# Tuning a nanobody against ribosomal protein uL18

The target is bacterial uL18, a protein of the large ribosomal subunit.

Target sequence: MNHKTRKLSRKIRVSSKVKSVARRPRLHVVRSNKHVYVQIIGGGGKIIASACDVGLKGTKTQKALEVGKIIAGKALKQKVDRIAFDRGAYKFHGRVKAIASGARDAGLQF

Starting nanobody: QVQLVETGGGLVQPGGSLRLSCTASGFTGRIDMMTWYRQAPGKQRELVAVIFVVDNDTNYTDSVRGRFTISRDNTKNMVYLQMNSLKPEDTAVYYCNVNDNPSWGQGTQVTVSS

Computed backbone of the complex, before any changes:
């Protein structure tokens, strides 16, 4: 196998590996001091859907649960049912856990 | 640096209407979310309305739902707040924001009084 054929084989193999990695959109938690909001981020950093806790009632945790349900509904409307949960720098408890629970309850798989 | 310029405030009688405008400039990322906040004297700034750029979905705090309408002009990076059926309780300085950034404009004063 000559040098050019071997080089082409490596390019094909790398491209196939990228395609075989699950290209799931990420559910990214973006939190401010005032509000919590979430984004579904697809390939190339494209934002597919967003949701925020504005206008929702209840405790911060209850609002976070509802945000999770809302973002899941928007994702399903865009035919996205499988995501990777990206908690960012936040720990997986409290409001972040509530967002994940709400998203699963509404049908997202992760 | 993000720069936010709010206009359209004024003095109006109860039941009246105002249309606020906001221009965002100096933003280097993608605008995903545009918001209106307000701050009444002696109170903390509160979120009033949100619009998401990807799907134009909107949401409102309960006290303005049905009376206020948030909208945007994507071609000019502008966001608007149509305020109908104004009440004295709506008296505040109104601020816009994009992507909940930490910088704020000067705001525009809305005063609802007889």
């Amino acid at each position: 196998m000559n040098h050019k054929t071997r080089k082409l084989s490596r390019k094909i193999r790398v491209s196939s590996k990228v395609k075989s990695v699950a290209r799931r959109p990420r559910l990214h938690v973006v939190r401010s001091n005032k509000h919590v909001y979430v984004q579904i981020i697809g390939g190339g950093g494209k934002i597919i859907a967003s949701a925020c806790d504005v206008g929702l009632k209840g405790t911060k945790t209850q609002k976070a649960l509802e945000v999770g349900k809302i973002i899941a509904g928007k994702a399903l409307k865009q035919k996205v049912d499988r995501i990777a949960f990206d908690r960012g720098a936040y720990k997986f408890h409290g409001r972040v856990k509530a967002i994940a629970s709400g998203a699963r309850d509404a049908g997202l798989q992760f | 640096q993000v720069q936010l310029v709010e206009t359209g405030g004024g003095l109006v009688q109860p039941g009246g209407s105002l249309r606020l405008s906001c221009t965002a400039s100096g933003f280097t990322g993608r605008i995903d979310m545009m918001t209106w906040y307000r701050q009444a004297p002696g109170k903390q700034r509160e979120l009033v309305a949100v619009i998401f750029v990807v799907d134009n979905d909107t949401n409102y705090t309960d006290s303005v739902r049905g009376r206020f309408t948030i909208s945007r002009d994507n071609t000019k990076n502008m966001v608007y707040l149509q305020m109908n059926s104004l009440k004295p309780e709506d008296t505040a300085v109104y601020y816009c924001n994009v992507n909940d950034n930490p910088s704020w404009g000067q705001g525009t004063q809305v005063t609802v009084s007889s």

Residues are numbered sequentially along each chain, not by an antibody scheme. Every structure and outcome here comes from evaluating computer-built complexes, with nothing measured.

The nanobody starts against the target's strands and a neighbouring loop. Its CDR2 lies along target residues I48 to C52 and forms salt bridges to K74 on a helix. CDR1 reaches target Y37, Q39, I47 and S50, CDR3 touches target S32, and the framework meets target H35, V54 and K57.

Each trial mutates the parent, meaning the best design so far.

## Trial 1: D55V

Problem: Binder D55 in CDR2 forms a salt bridge with target K74. What happens with a hydrophobic valine there?

Solution: D55V ranks worse, and the model cannot place it confidently. Valine has no charge to offer the lysine, which probably explains the setback.

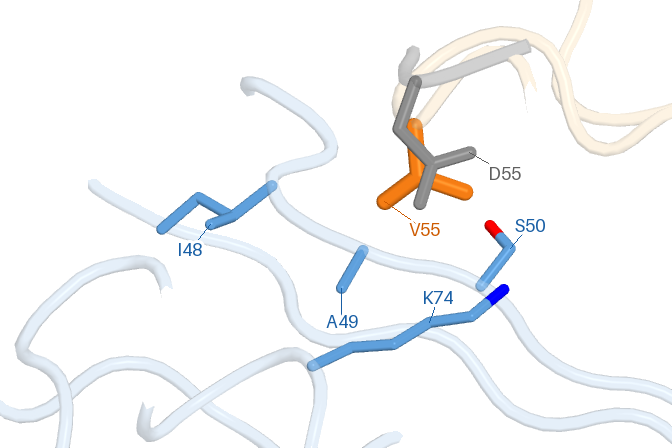
D55V on the parent's pose near target I48, A49, S50 and K74, with the old side chain gray, the new one orange and target residues blue. The close-ups each come from a single predicted structure, whose polar contacts are dashed; the text follows the consensus of the predictions, so the two can differ.

## Trial 2: F52T

Problem: Binder F52, also in CDR2, rests on target S50, A51 and C52. How does a small, polar threonine compare?

Solution: The mutation is expected to hurt, and no reliable pose emerges. Threonine likely covers too little of the strand that the flat ring lies against.

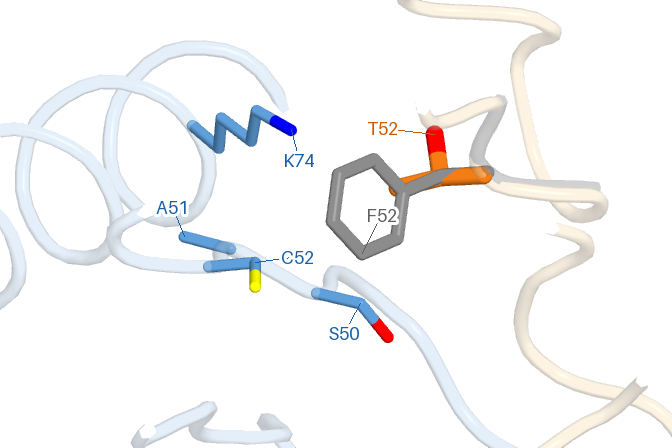
F52T on the parent's pose, with target S50, A51, C52 and K74.

## Trial 3: D32G

Problem: In CDR1, binder D32 hydrogen-bonds to target Q39 and S50 and leans on I47. What does removing its side chain do?

Solution: D32G ranks worse, with its placement uncertain. Glycine cannot make side-chain hydrogen bonds and may also loosen the loop.

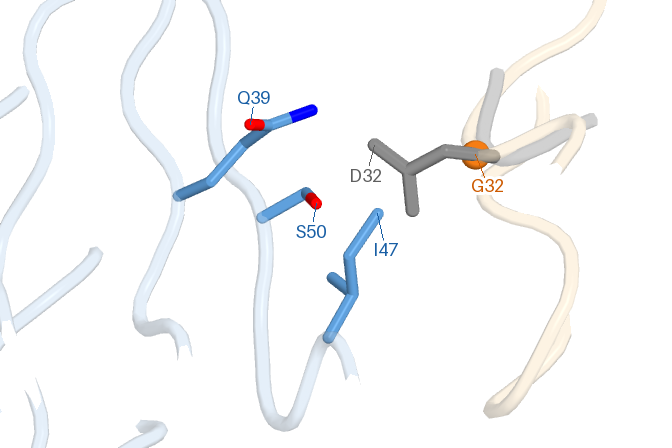
D32G on the parent's pose, with target Q39, I47 and S50.

## Trial 4: F52R

Problem: Can a long, charged arginine replace binder F52 against target S50, A51 and C52?

Solution: The modelled interface deteriorates, leaving no trustworthy pose. A flexible, positive side chain probably suits this uncharged patch poorly, especially with target K74 nearby.

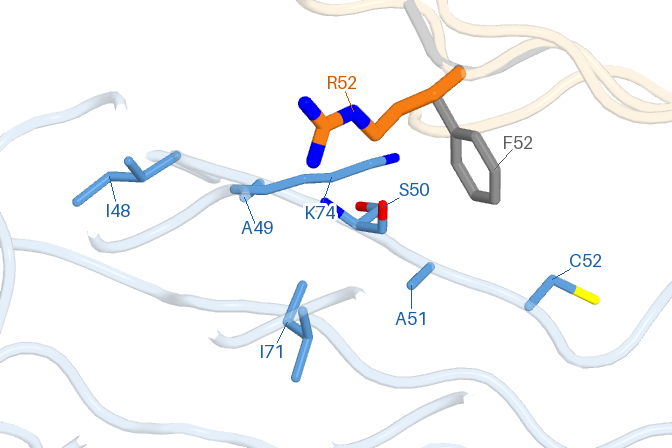
F52R on the parent's pose, with target I48 to C52, I71 and K74.

## Trial 5: V53A

Problem: Binder V53 sits in CDR2 but has no consistent contact with the target. Does trimming it to alanine matter?

Solution: V53A ranks better and becomes the parent. The alanine makes no lasting contact either, and binder D100 loses its hydrogen bond to target S32. The contacts do not explain the gain, though a smaller residue might help the loop settle.

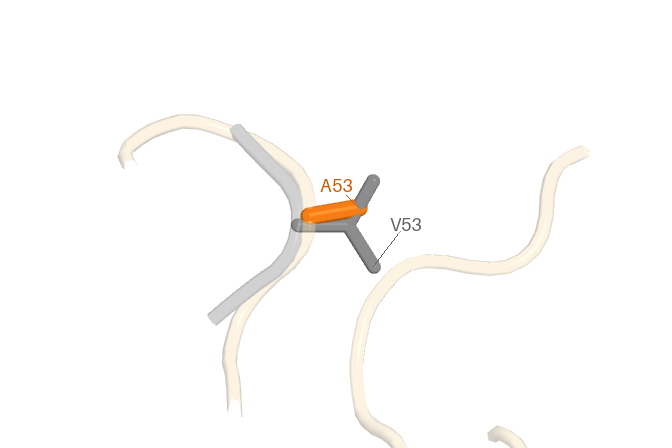
V53A, with no target residue close enough to draw.

## Trial 6: D32N

Problem: Binder D32 hydrogen-bonds to target Q39 and S50 beside I47. Is asparagine, its neutral look-alike, an adequate substitute?

Solution: The design ranks far worse and cannot be placed with confidence. Asparagine keeps the shape but swaps an acceptor oxygen for a donor group, suggesting that the site favors the carboxylate itself.

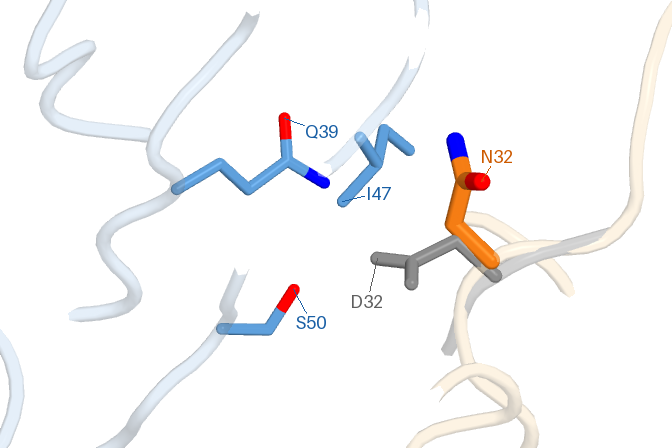
D32N on the parent's pose, with target Q39, I47 and S50.

## Trial 7: D32M

Problem: Besides bonding to target Q39 and S50, binder D32 touches the nonpolar I47. How would a greasy methionine fare?

Solution: D32M is expected to hurt. The nanobody adopts a different pose, with the methionine against target C52. Without the aspartate's hydrogen bonds, the original arrangement seems not to hold.

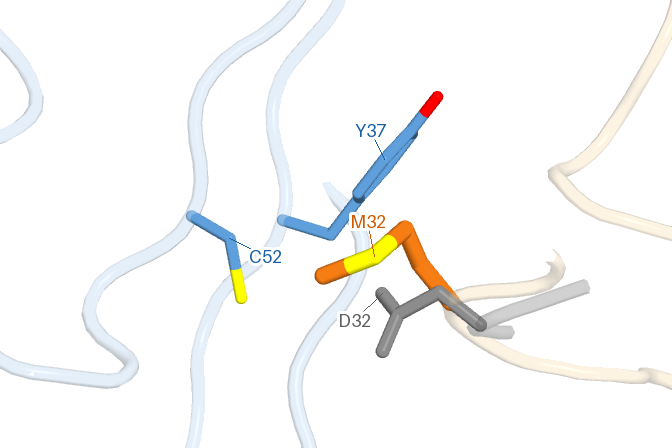
D32M with target Y37 and C52, the parent overlaid on the variant's pose.

## Trial 8: F52Y

Problem: Tyrosine adds just a hydroxyl to the ring of binder F52, which covers target S50, A51 and C52. What difference does that make?

Solution: The modelled interface deteriorates sharply, and the pose becomes uncertain. Being aromatic is evidently not enough. The hydroxyl may lack room or a hydrogen-bonding partner.

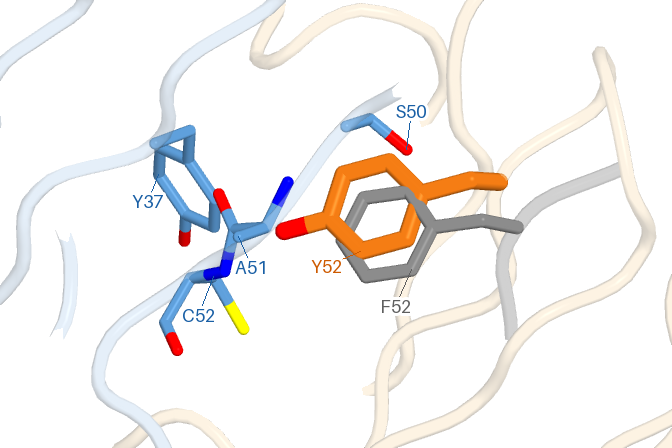
F52Y, with target Y37, S50, A51 and C52.

## Trial 9: R30E

Problem: Binder R30 in CDR1 makes no sustained contact with the target. What follows from reversing its charge with glutamate?

Solution: The modelled interface improves greatly, and R30E joins V53A in the parent. E30 hydrogen-bonds to the backbone of target I47 and nestles against that residue, while binder N59 gains contact with target C52. A carboxylate can accept a bond from a backbone NH, and it may also suit neighbouring target K46 better than arginine does.

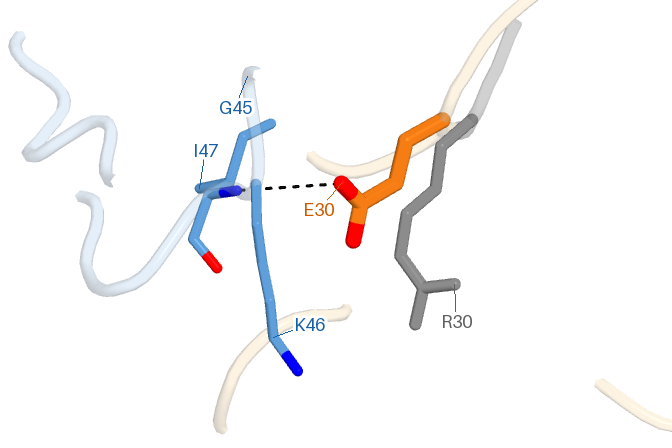
R30E, with target G45, K46 and I47.

## Trial 10: E30S

Problem: Binder E30 now touches target I47 and bonds to its backbone. Can serine, shorter but still polar, do that job?

Solution: E30S ranks worse. Serine has no stable contact, probably because it lacks the reach and charge. Binder D32 regains a hydrogen bond to target Q39, but binder N59 leaves target C52 and binder D62 loses its salt bridge to target K57.

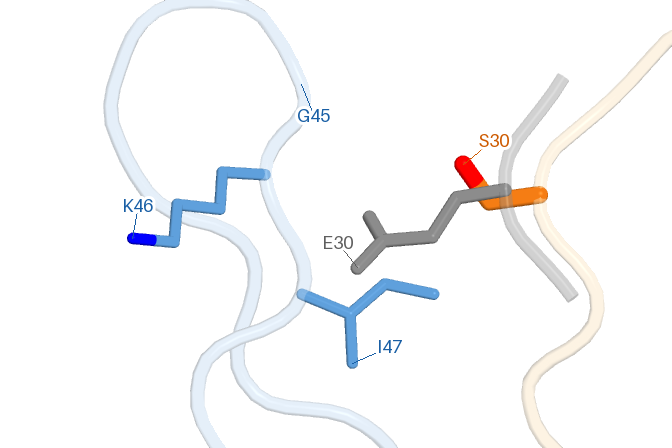
E30S, with target G45, K46 and I47.

## Trial 11: V54T

Problem: Binder V54 in CDR2 sits against target I48 and A49. What if similarly shaped threonine takes its place?

Solution: V54T is expected to hurt badly. Threonine touches target I47 as well as I48 and A49, and binder D32 bonds to target Q39, while binder N59 loses target C52. Burying a hydroxyl among nonpolar residues likely costs more than the added contacts return.

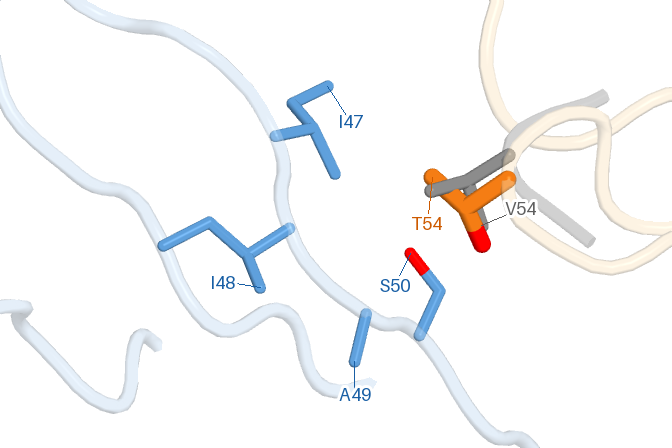
V54T, with target I47, I48, A49 and S50.

## Trial 12: F52I

Problem: In this parent, binder F52 touches target Y37 along with S50, A51 and C52. Would hydrophobic isoleucine serve there?

Solution: It ranks far worse, without a dependable pose. A branched chain presumably cannot reproduce the ring's broad, flat face, so hydrophobicity alone seems insufficient.

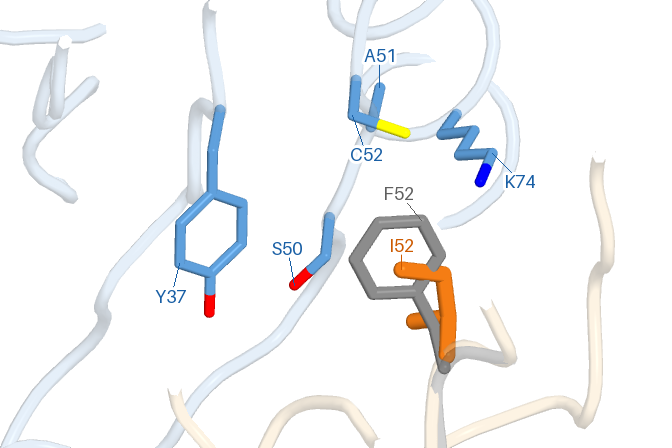
F52I on the parent's pose, with target Y37, S50, A51, C52 and K74.

## Trial 13: D55Q

Problem: Binder D55 pairs with target K74. How does glutamine, polar but uncharged, perform in its place?

Solution: The modelled interface deteriorates severely, and the nanobody has no convincing placement. Glutamine can hydrogen-bond but cannot form a salt bridge. Together with the valine result, this points to the negative charge as what matters.

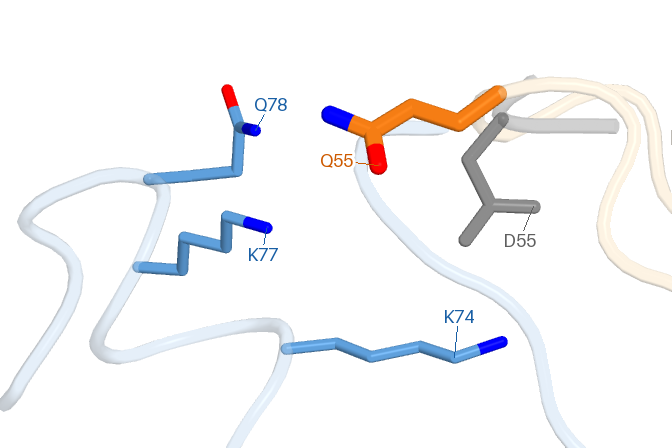
D55Q on the parent's pose, with target K74, K77 and Q78.

## Trial 14: D32A

Problem: Binder D32 currently contacts target I47 and hydrogen-bonds to S50. What happens when it shrinks to alanine?

Solution: D32A ranks far worse. The alanine only grazes target Q39, I47 and S50. A methyl group cannot hydrogen-bond, which again suggests that the carboxylate anchors CDR1.

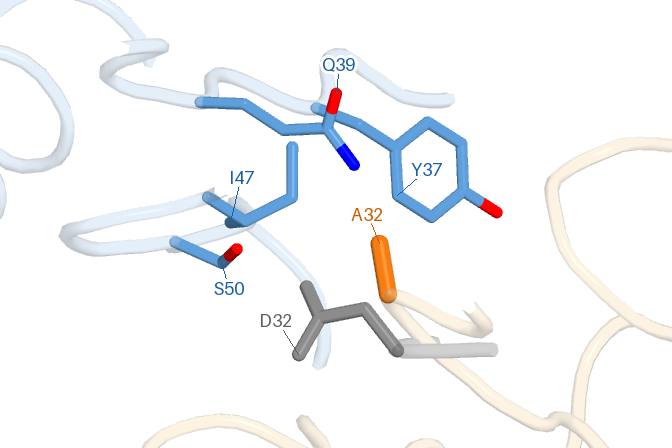
D32A, with target Y37, Q39, I47 and S50.

## Trial 15: F52A

Problem: How does the design respond when alanine replaces binder F52 over target Y37, S50, A51 and C52?

Solution: This mutation is expected to hurt a great deal, and the model settles on no clear pose. Deleting the ring probably leaves a gap in the middle of the interface.

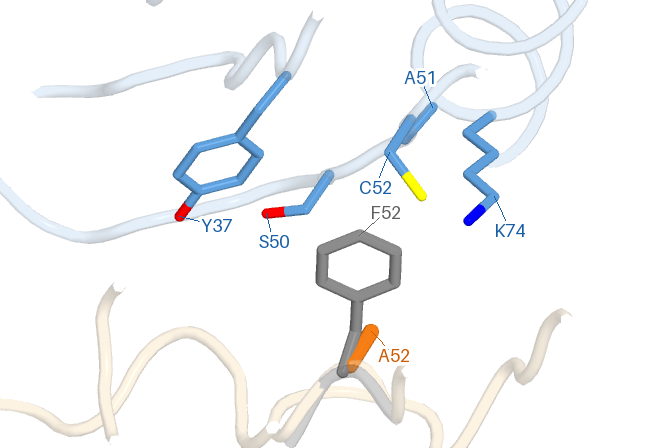
F52A on the parent's pose, with target Y37, S50, A51, C52 and K74.

## Trial 16: D100R

Problem: Binder D100 in CDR3 originally bonded to target S32 but has no regular partner in this parent. What does arginine do there?

Solution: The modelled interface improves, so D100R is carried forward. R100 lies against target Y37, although framework residue Q44 loses a hydrogen bond to target K34. Arginine's length and flat tip plausibly let it reach and cover the aromatic ring.

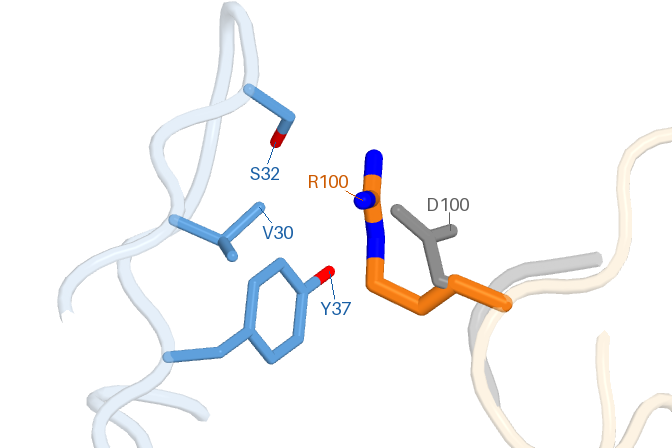
D100R, with target V30, S32 and Y37.

## Trial 17: M33Q

Problem: Binder M33 in CDR1 also rests on target Y37. Does switching to polar glutamine change things?

Solution: M33Q ranks about the same, and the parent stays. Glutamine still contacts target Y37. Binder R100 picks up target V30, while binder V50 loses target V54. Similar length may count for more than polarity here.

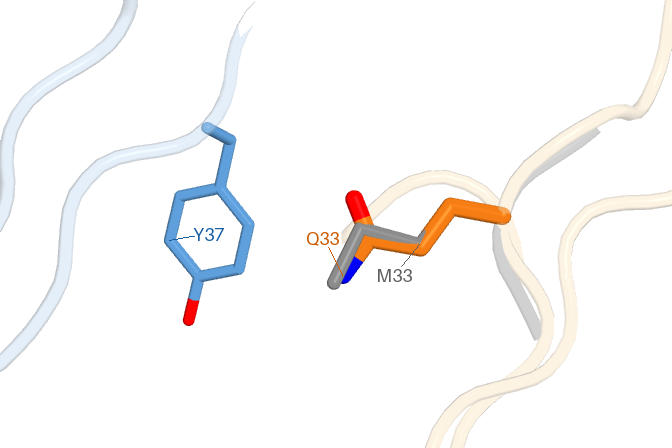
M33Q, with target Y37.

## Trial 18: F52N

Problem: Binder F52 lies across target S50, A51 and C52. Could asparagine's small, planar amide stand in for the ring?

Solution: F52N ranks far worse, and its position on the target is unresolved. The amide is likely too small and too polar for this surface.

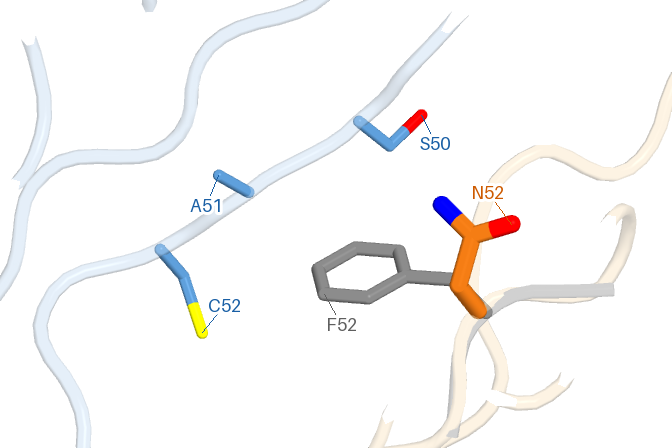
F52N on the parent's pose, with target S50, A51 and C52.

## The best design

The best design combines R30E, V53A and D100R. It ranks far better than the start and has a confidently predicted interface.

Final sequence: QVQLVETGGGLVQPGGSLRLSCTASGFTGEIDMMTWYRQAPGKQRELVAVIFAVDNDTNYTDSVRGRFTISRDNTKNMVYLQMNSLKPEDTAVYYCNVNRNPSWGQGTQVTVSS

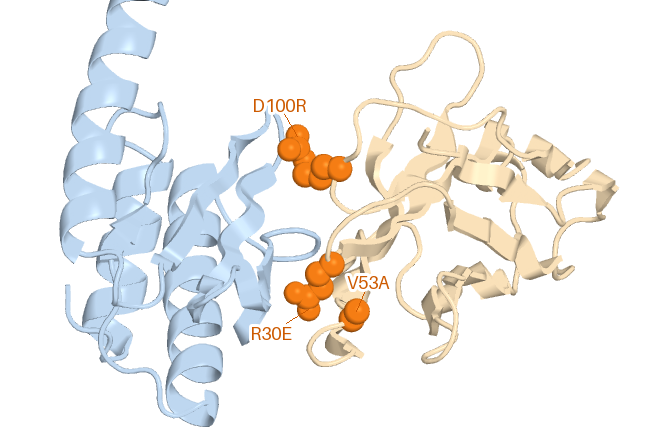
The final complex, with the target pale blue, the binder pale orange and side chains that differ from the start as orange spheres.

## What this target wants from a binder

The predictions favor a nonpolar centre on the target's I47 to C52 strand, flanked by acidic side chains. At the centre, binder position 52 prefers phenylalanine to every replacement tried, even tyrosine. Binder position 54 favors valine over polar threonine against target I47, I48 and A49.

On one flank, binder E30 bonds to the backbone of target I47, and binder D32 to target S50. On the other, binder D55 and D57 form salt bridges to target K74, though D57 is untested by mutation. The untested binder residues L47, V50, N59 and R65 add contacts around target C52, V54 and G55.

Target Y37 appears to welcome long side chains, with arginine favored over aspartate at binder position 100 and either methionine or glutamine acceptable at 33. Just off the interface, alanine is preferred to valine at binder position 53, for unclear reasons.

The changes predicted to weaken binding are altering the ring at binder position 52, adding a hydroxyl at 54, and giving up the carboxylate at 30, 32 or 55.